Side-chain changes in a minibinder against a DUF2141 protein

The target is a DUF2141 domain-containing protein from the Telluria group.

Target sequence: MHRLALLPALLSSAAASHAADLSIQVDGARGDGGSVKIALFDSADRFLKRPLHSASAPVRDGGATFALKDLAAGQYAIAAYHDANDNGKLDQNMMGIPVEATGFSNDALGNMGPPAFEAARIDLPQGGNAIRITVR

Starting binder sequence: GEPTLEEYVEAFLDGRVFGGPPDLIEEFRRDNPREFRRLRRLLRRLRSGRLSRRERRRVERELLRDFREVRREFDDEVADRLFNQ

Modelled complex:
Amino acid sequence: MHRLALLPALLSSAAASHAADLSIQVDGARGDGGSVKIALFDSADRFLKRPLHSASAPVRDGGATFALKDLAAGQYAIAAYHDANDNGKLDQNMMGIPVEATGFSNDALGNMGPPAFEAARIDLPQGGNAIRITVR
Amino acid sequence: GEPTLEEYVEAFLDGRVFGGPPDLIEEFRRDNPREFRRLRRLLRRLRSGRLSRRERRRVERELLRDFREVRREFDDEVADRLFNQ
């Protein structure tokens, strides 16, 4: 006769399918201060509109490392910047042009703007992934 | 190469400068229509070919000042929406 014990097997099957960890190393944060900030996006429709997660870490040795746990396997893009004075803002030069170092997954570049989601897209398989982004 | 102020302002008004997908710049433009119209008017004056050298410098300084303010407001919104949540 079926018992509640069948529920553990169903939970095992569901849990085994989709959770993955993503390690992100951000380099290129010049100077010894401030924070690196990242934003994680899980689709082209959300890219640079609605992050799934955001995180901040102090700069150490020119960068920061982020461990994002229990993500669904799938496709993601990451934006990063060095908030060098830790003011939570994107700073500008005297011309009103953003000067804080920025970067995207795949070190993707845009044309006078951010790259498209597809250029920054990484895959996160069930076994996890580790990526590196250089801000500049 | 190195874009001019006018090229930077035009790219921003067209949604081609950092601010990501069109939706964030479109949303900001919808919420700040007078600021965007003022920037467009200043660009049109610079491009009219009708300014003396002195007048051109004055309008360029005004464009720079106004663009810096609008750009800062946009960049603050981007940081809040994307990175400080």

Every structure and outcome here comes from computation, and none from an assay.

1. The first variant combines V17L, D23E and R68Q. Binder Val17 grazes target Met112, Gly113 and Pro114, and binder Asp23 forms a salt bridge with target Lys49. Binder Arg68 lies against target Met94, Met95 and Gly96, hydrogen bonding to the Met94 backbone. With the starting sequence as reference, predicted affinity decreases. The variant has no reliable modelled pose, so the loss cannot be traced to any one change.

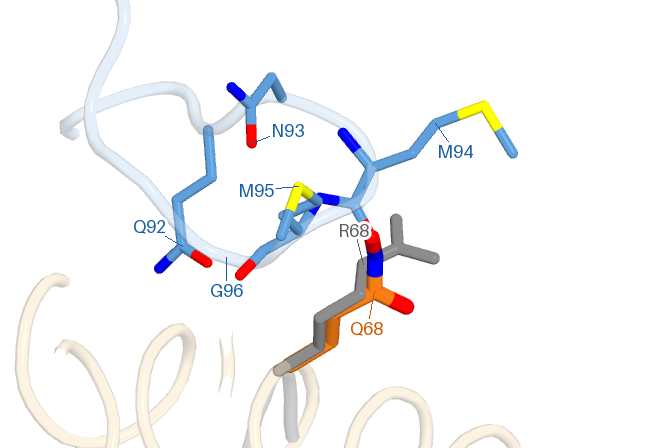
R68Q beside target Gln92 through Gly96, with the old side chain in gray, the new one in orange and target residues in blue. Throughout, dashed lines are the polar contacts of just the one model drawn; the text follows the consensus of the predictions, so the two can differ.

2. V17F, F18E and P21N all fall in one binder loop. Val17 sits at the edge of the interface, Phe18 rests on target Phe104, and Pro21 meets target Leu48 and Lys49. For this variant, predicted affinity falls sharply, and its placement on the target is uncertain. A charge in place of an aromatic contact could be costly, but the changes are not separated here. The starting sequence remains the parent.

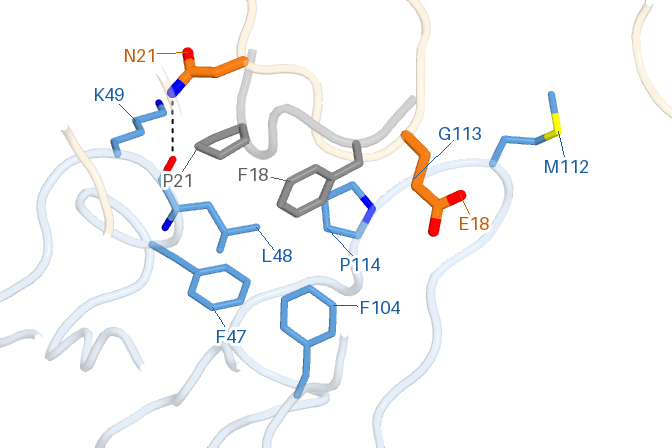
F18E and P21N, with target Phe47, Leu48, Lys49, Phe104 and Met112 through Pro114.

3. P21N alone replaces the binder proline that touches target Leu48 and Lys49. The computed verdict is strongly beneficial. Asn21 keeps the Leu48 contact and hydrogen bonds to the backbone of target Phe47. Elsewhere, binder Phe18 reaches target Tyr81, while binder Ala79 eases off target Lys89. Asparagine probably helps by offering a hydrogen bond donor, which proline lacks, to the target loop's backbone. The previous loss therefore likely involves V17F, F18E or both. P21N enters the parent sequence.

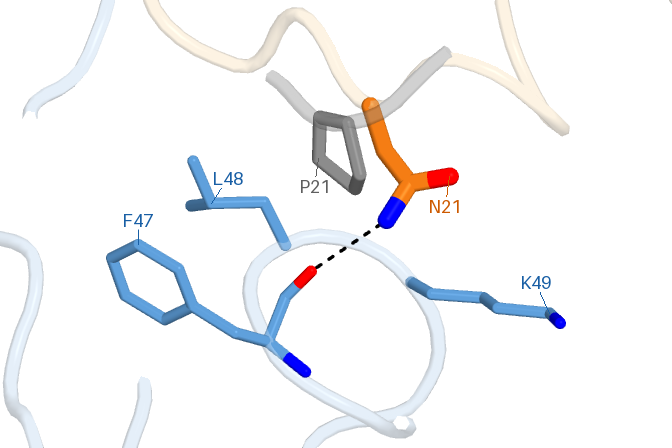
P21N next to target Phe47, Leu48 and Lys49.

4. Next come E7K, N21K and N84E. Binder Glu7 only brushes target Met112, while binder Asn21 and Asn84 hydrogen bond to the backbones of target Phe47 and Gly88, respectively. With these changes applied, binding is predicted to be greatly reduced. No dependable pose emerges. Replacing both asparagines may sacrifice their backbone bonds, although the charge reversal at position 7 could also contribute.

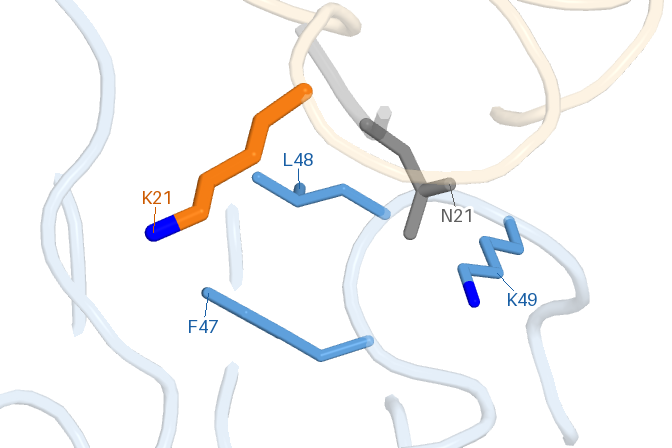
N21K with target Phe47, Leu48 and Lys49.

5. N21W puts tryptophan where binder Asn21 bonds to target Phe47 and touches Leu48. Predicted affinity, with the parent sequence as reference, decreases steeply. The model cannot place this variant with confidence. A bulky indole presumably cannot reproduce the fit of a short amide against the target backbone, so Asn21 stays.

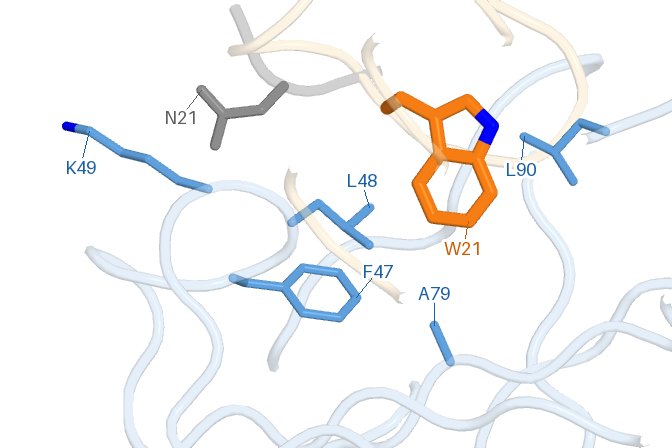
N21W laid onto the earlier design's pose, with target Phe47, Leu48, Lys49, Ala79 and Leu90.

6. L82V shortens a side chain in the binder's fourth helix that nestles against target Phe41, Leu48 and Lys49. For this variant, computed affinity falls far below that of the parent sequence. Val82 still touches Phe41 and Leu48 but misses Lys49. Binder Phe18 also trades target Tyr81, Leu90 and Thr102 for Pro114, and a new hydrogen bond from binder Asn84 to target Lys37 does not make up the difference. Leucine's reach seems to help seat the surrounding interface, and its unbranched beta carbon also suits a helix better.

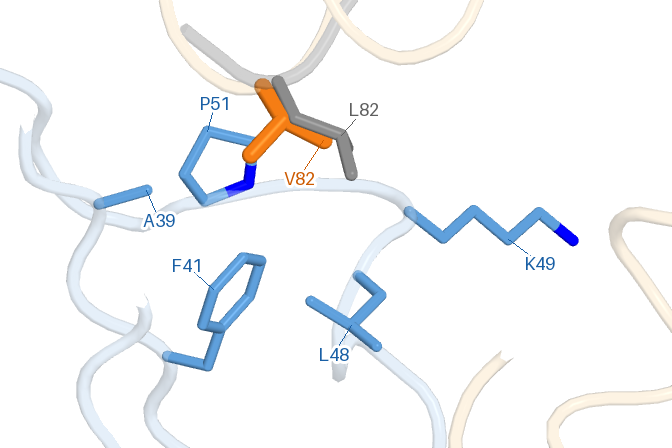
L82V among target Ala39, Phe41, Leu48, Lys49 and Pro51.

7. R68L changes the fourth-helix arginine that runs along target Met94, Met95 and Gly96. The predicted verdict is detrimental. Leu68 touches target Gly96 and Ile97 but neither methionine. Binder Leu64 loses its packing on target Met95, as does binder Asp23 on target Lys49. Meanwhile, binder Asn21 switches its backbone partner from target Phe47 to Leu48, and binder Phe18 gains target Ala79. Greater hydrophobicity at position 68 apparently does not ensure a better fit to this methionine-rich loop, and the parent keeps arginine.

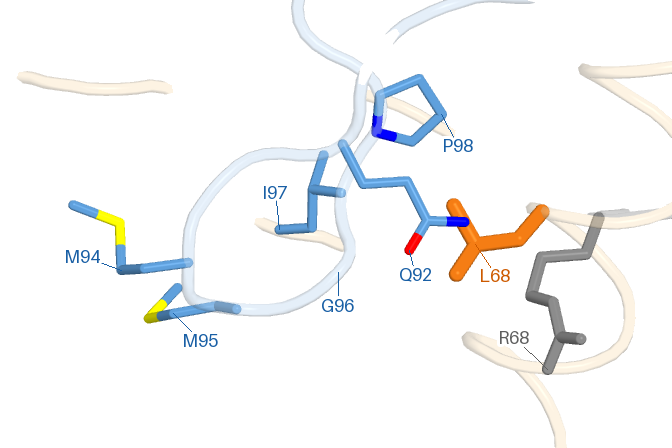
R68L beside target Gln92 and Met94 through Pro98.

8. This variant joins R68L with L82E and F83L. Binder Arg68 contacts target Met94 through Gly96, and binder Leu82 contacts target Phe41, Leu48 and Lys49. Binder Phe83 lies across the target's strands at Lys37, Ile38, Ala39, Ala79 and Tyr81. With all three applied, binding is expected to be much weaker, and the pose is unresolved. R68L is already unfavorable alone, while a carboxylate in a largely nonpolar site and the removal of a ring could each add to the cost.

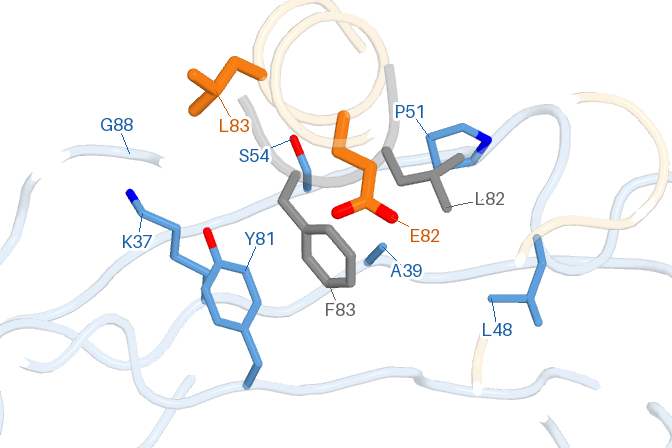
L82E and F83L laid onto the earlier design's pose, with target Lys37, Ala39, Leu48, Pro51, Ser54, Tyr81 and Gly88.

9. R68Y tries an aromatic ring in place of the binder arginine alongside target Met94, Met95 and Gly96. Relative to the parent sequence, modelled affinity decreases substantially. Tyr68 meets target Asn93 and Met94, leaving Met95 and Gly96. Binder Asp76 picks up target Lys89, but binder Phe18 loses target Tyr81. A rigid ring may follow this loop less well than a slender, flexible side chain, and the change is dropped.

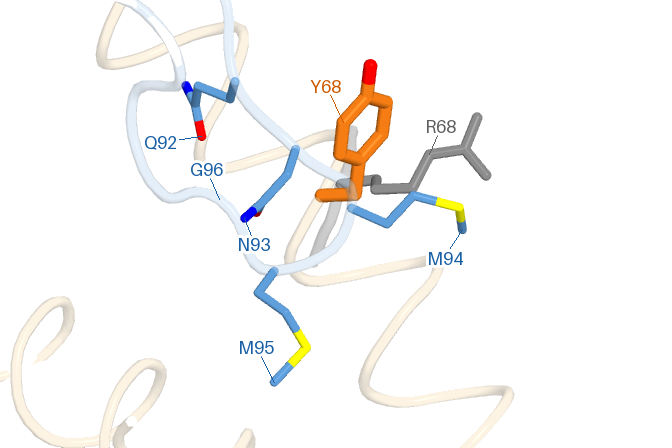
R68Y with target Gln92 through Gly96.

10. A11K, F18K and A79N are made together. Binder Ala11 touches target Met112, and binder Phe18 sits among target Tyr81, Leu90, Thr102 and Phe104. Binder Ala79 has only glancing contact with target Tyr81 and Gly88 through Leu90. For this variant, predicted affinity falls a long way, and no trustworthy pose is found. As in variant 2, a charge replaces the Phe18 ring in a largely hydrophobic setting. That is a plausible cause, though neither variant isolates it.

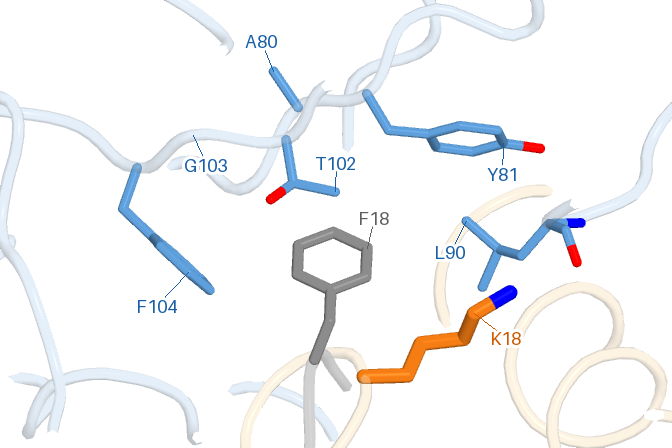
F18K laid onto the earlier design's pose, with target Ala80, Tyr81, Leu90, Thr102, Gly103 and Phe104.

11. F83Y adds a hydroxyl to the binder ring that covers target Lys37, Ile38, Ala39, Ala79 and Tyr81. The computed verdict is strongly detrimental. Tyr83 retains all these neighbors, so its own contacts do not explain the result. Binder Phe18, however, loses target Tyr81 and Leu90. The hydroxyl may be hard to accommodate in a snug site, disturbing the nearby packing. Phe83 is kept.

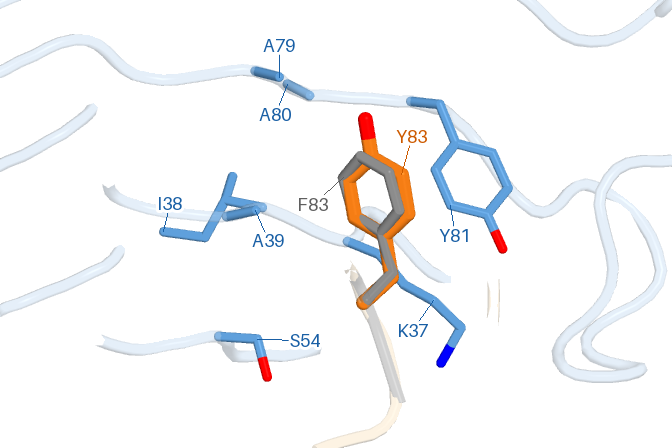
F83Y against target Lys37, Ile38, Ala39, Ser54, Ala79, Ala80 and Tyr81.

12. The next variant carries L5I, R68Q and F83L. Binder Leu5 lightly touches target Met95, binder Arg68 lines target Met94 through Gly96, and binder Phe83 occupies the site around target Ala39 and Tyr81. With these applied, predicted binding is severely reduced. The model gives no firm arrangement of the complex. F83L is shared with variant 8 and R68Q with variant 1, leaving the cause ambiguous.

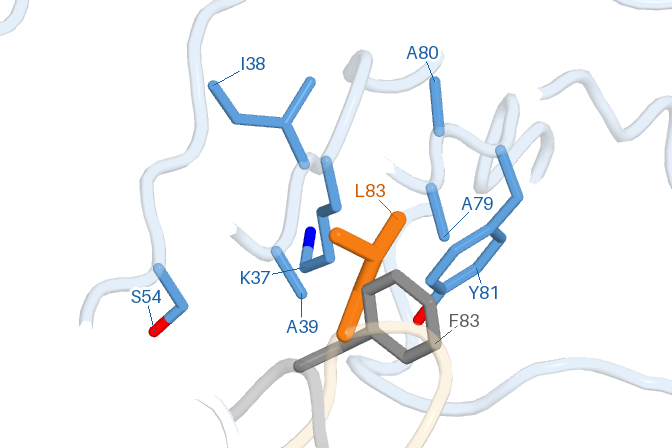
F83L with target Lys37, Ile38, Ala39, Ser54, Ala79, Ala80 and Tyr81.

13. G20I and L82I are combined with N21P, which restores the original proline. Binder Gly20 skims target Leu48 and Pro114, binder Asn21 bonds to target Phe47, and binder Leu82 rests on target Phe41, Leu48 and Lys49. Predicted affinity decreases greatly from that of the parent sequence, with no convincing pose. Undoing P21N probably accounts for some of this. Isoleucine could also restrict the loop at position 20, and at position 82 it shares valine's beta branching.

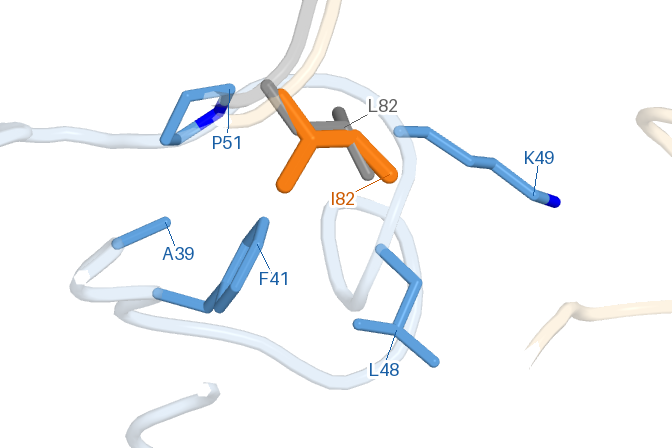
L82I among target Ala39, Phe41, Leu48, Lys49 and Pro51.

14. F83L by itself removes the binder ring from target Lys37, Ile38, Ala39, Ala79 and Tyr81. For this variant, computed affinity falls heavily, and the binding pose becomes uncertain. Leucine is hydrophobic but smaller and not flat, so it likely fills this site poorly. Together with F83Y, this suggests a close match to phenylalanine. F83L could also suffice to explain variants 8 and 12, which therefore say little about their other changes.

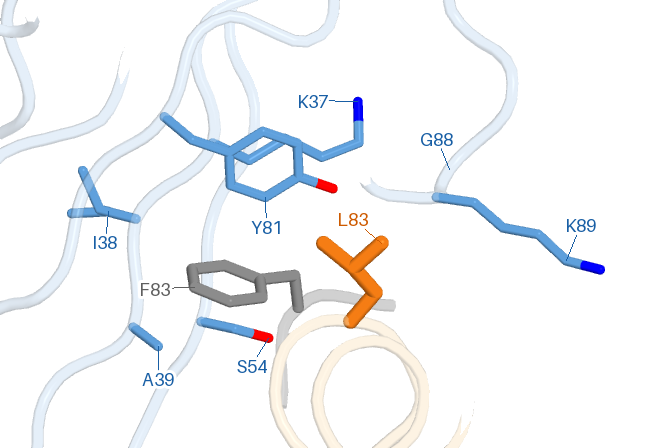
F83L with target Lys37, Ile38, Ala39, Ser54, Tyr81, Gly88 and Lys89.

15. L64I swaps in an isomer of the fourth-helix leucine that touches target Met95. The predicted verdict is beneficial. Ile64 keeps that contact, and the differences appear elsewhere. Binder Leu5 gains target Ile97, binder Tyr8 gains target Pro98, and binder Arg16 hydrogen bonds to the backbone of target Asn111. Hydrogen bonds from binder Asn21 to target Phe47 and from binder Arg71 to target Gln92 disappear, along with the packing of binder Gln85 on target Ser54. The altered branching may let the binder's first helix settle closer to the target. L64I joins P21N in the parent sequence.

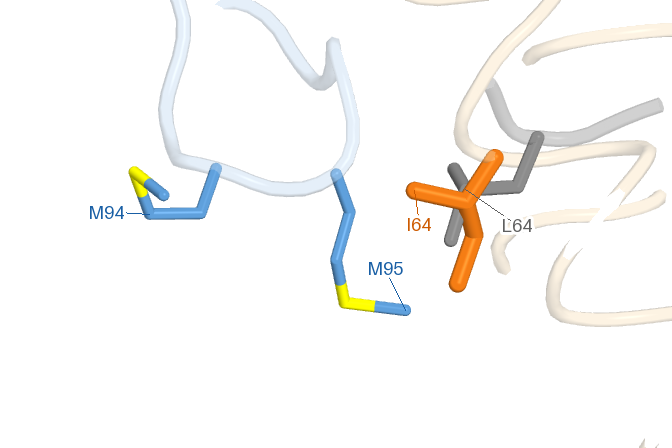
L64I next to target Met94 and Met95.

16. Y8H, R68Q and R72A are introduced together. Binder Tyr8 contacts target Ile97, Pro98 and Met112. In this parent, binder Arg68 touches target Met94 and Gly96 and bonds to the Met94 backbone, while binder Arg72 hydrogen bonds to target Gln92. With these changes applied, binding is predicted to be enhanced. His8 retains Ile97 and Met112, Gln68 retains Gly96, and Ala72 only grazes Gln92. Binder Asn21 returns its backbone bond from target Leu48 to Phe47. The changed residues lose contacts, so their packing does not explain the gain, and none can be credited individually. Arg68 is evidently replaceable in this context, and all three changes are carried forward.

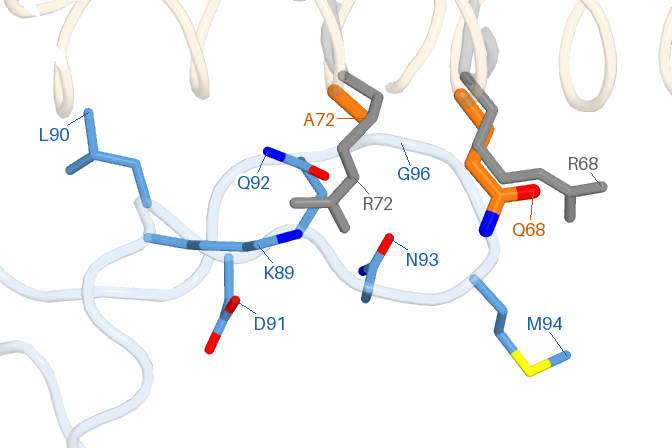
R68Q and R72A beside target Lys89 through Met94, and Gly96.

The best design carries Y8H, P21N, L64I, R68Q and R72A. It has a confidently modelled interface and is predicted to bind far better than the starting sequence.

Final binder sequence: GEPTLEEHVEAFLDGRVFGGNPDLIEEFRRDNPREFRRLRRLLRRLRSGRLSRRERRRVERELIRDFQEVRAEFDDEVADRLFNQ

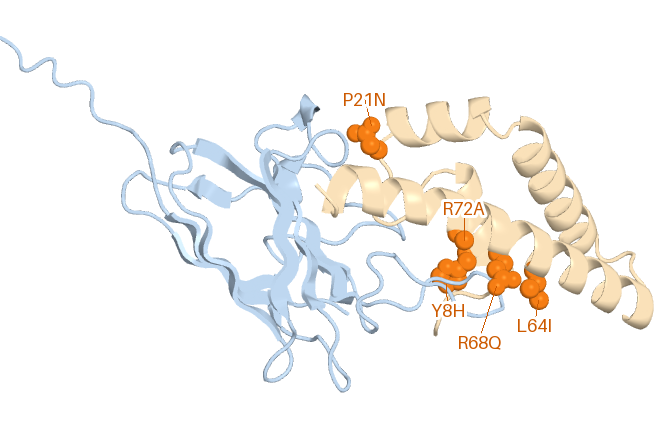
The whole final complex, with the target in pale blue, the binder in pale orange and side chains that differ from the start as orange spheres.

The predictions favor a binder with closely fitted hydrophobic anchors. Binder position 83 prefers phenylalanine over leucine or tyrosine against target Ala39, Ala79 and Tyr81. Position 82 prefers leucine against target Phe41, Leu48 and Lys49, where valine fares much worse. Binder Phe18, near target Tyr81, Leu90 and Phe104, also looks worth preserving, although its charged replacements are tested only in combination.

At binder position 21, the predictions favor a small polar side chain, asparagine, that can bond to the backbone around target Phe47, rather than proline or tryptophan. The best design also retains the salt bridge from binder Asp23 to target Lys49 and the bond from binder Asn84 to target Gly88, neither of which is tested alone.

Along the target's Met94 to Pro98 loop, the predictions favor isoleucine at binder position 64 and a flexible polar residue at 68, either arginine or, alongside His8 and Ala72, glutamine. They argue against leucine or tyrosine at 68, against charges in the hydrophobic anchors, and against assuming that a chemically similar replacement will fit.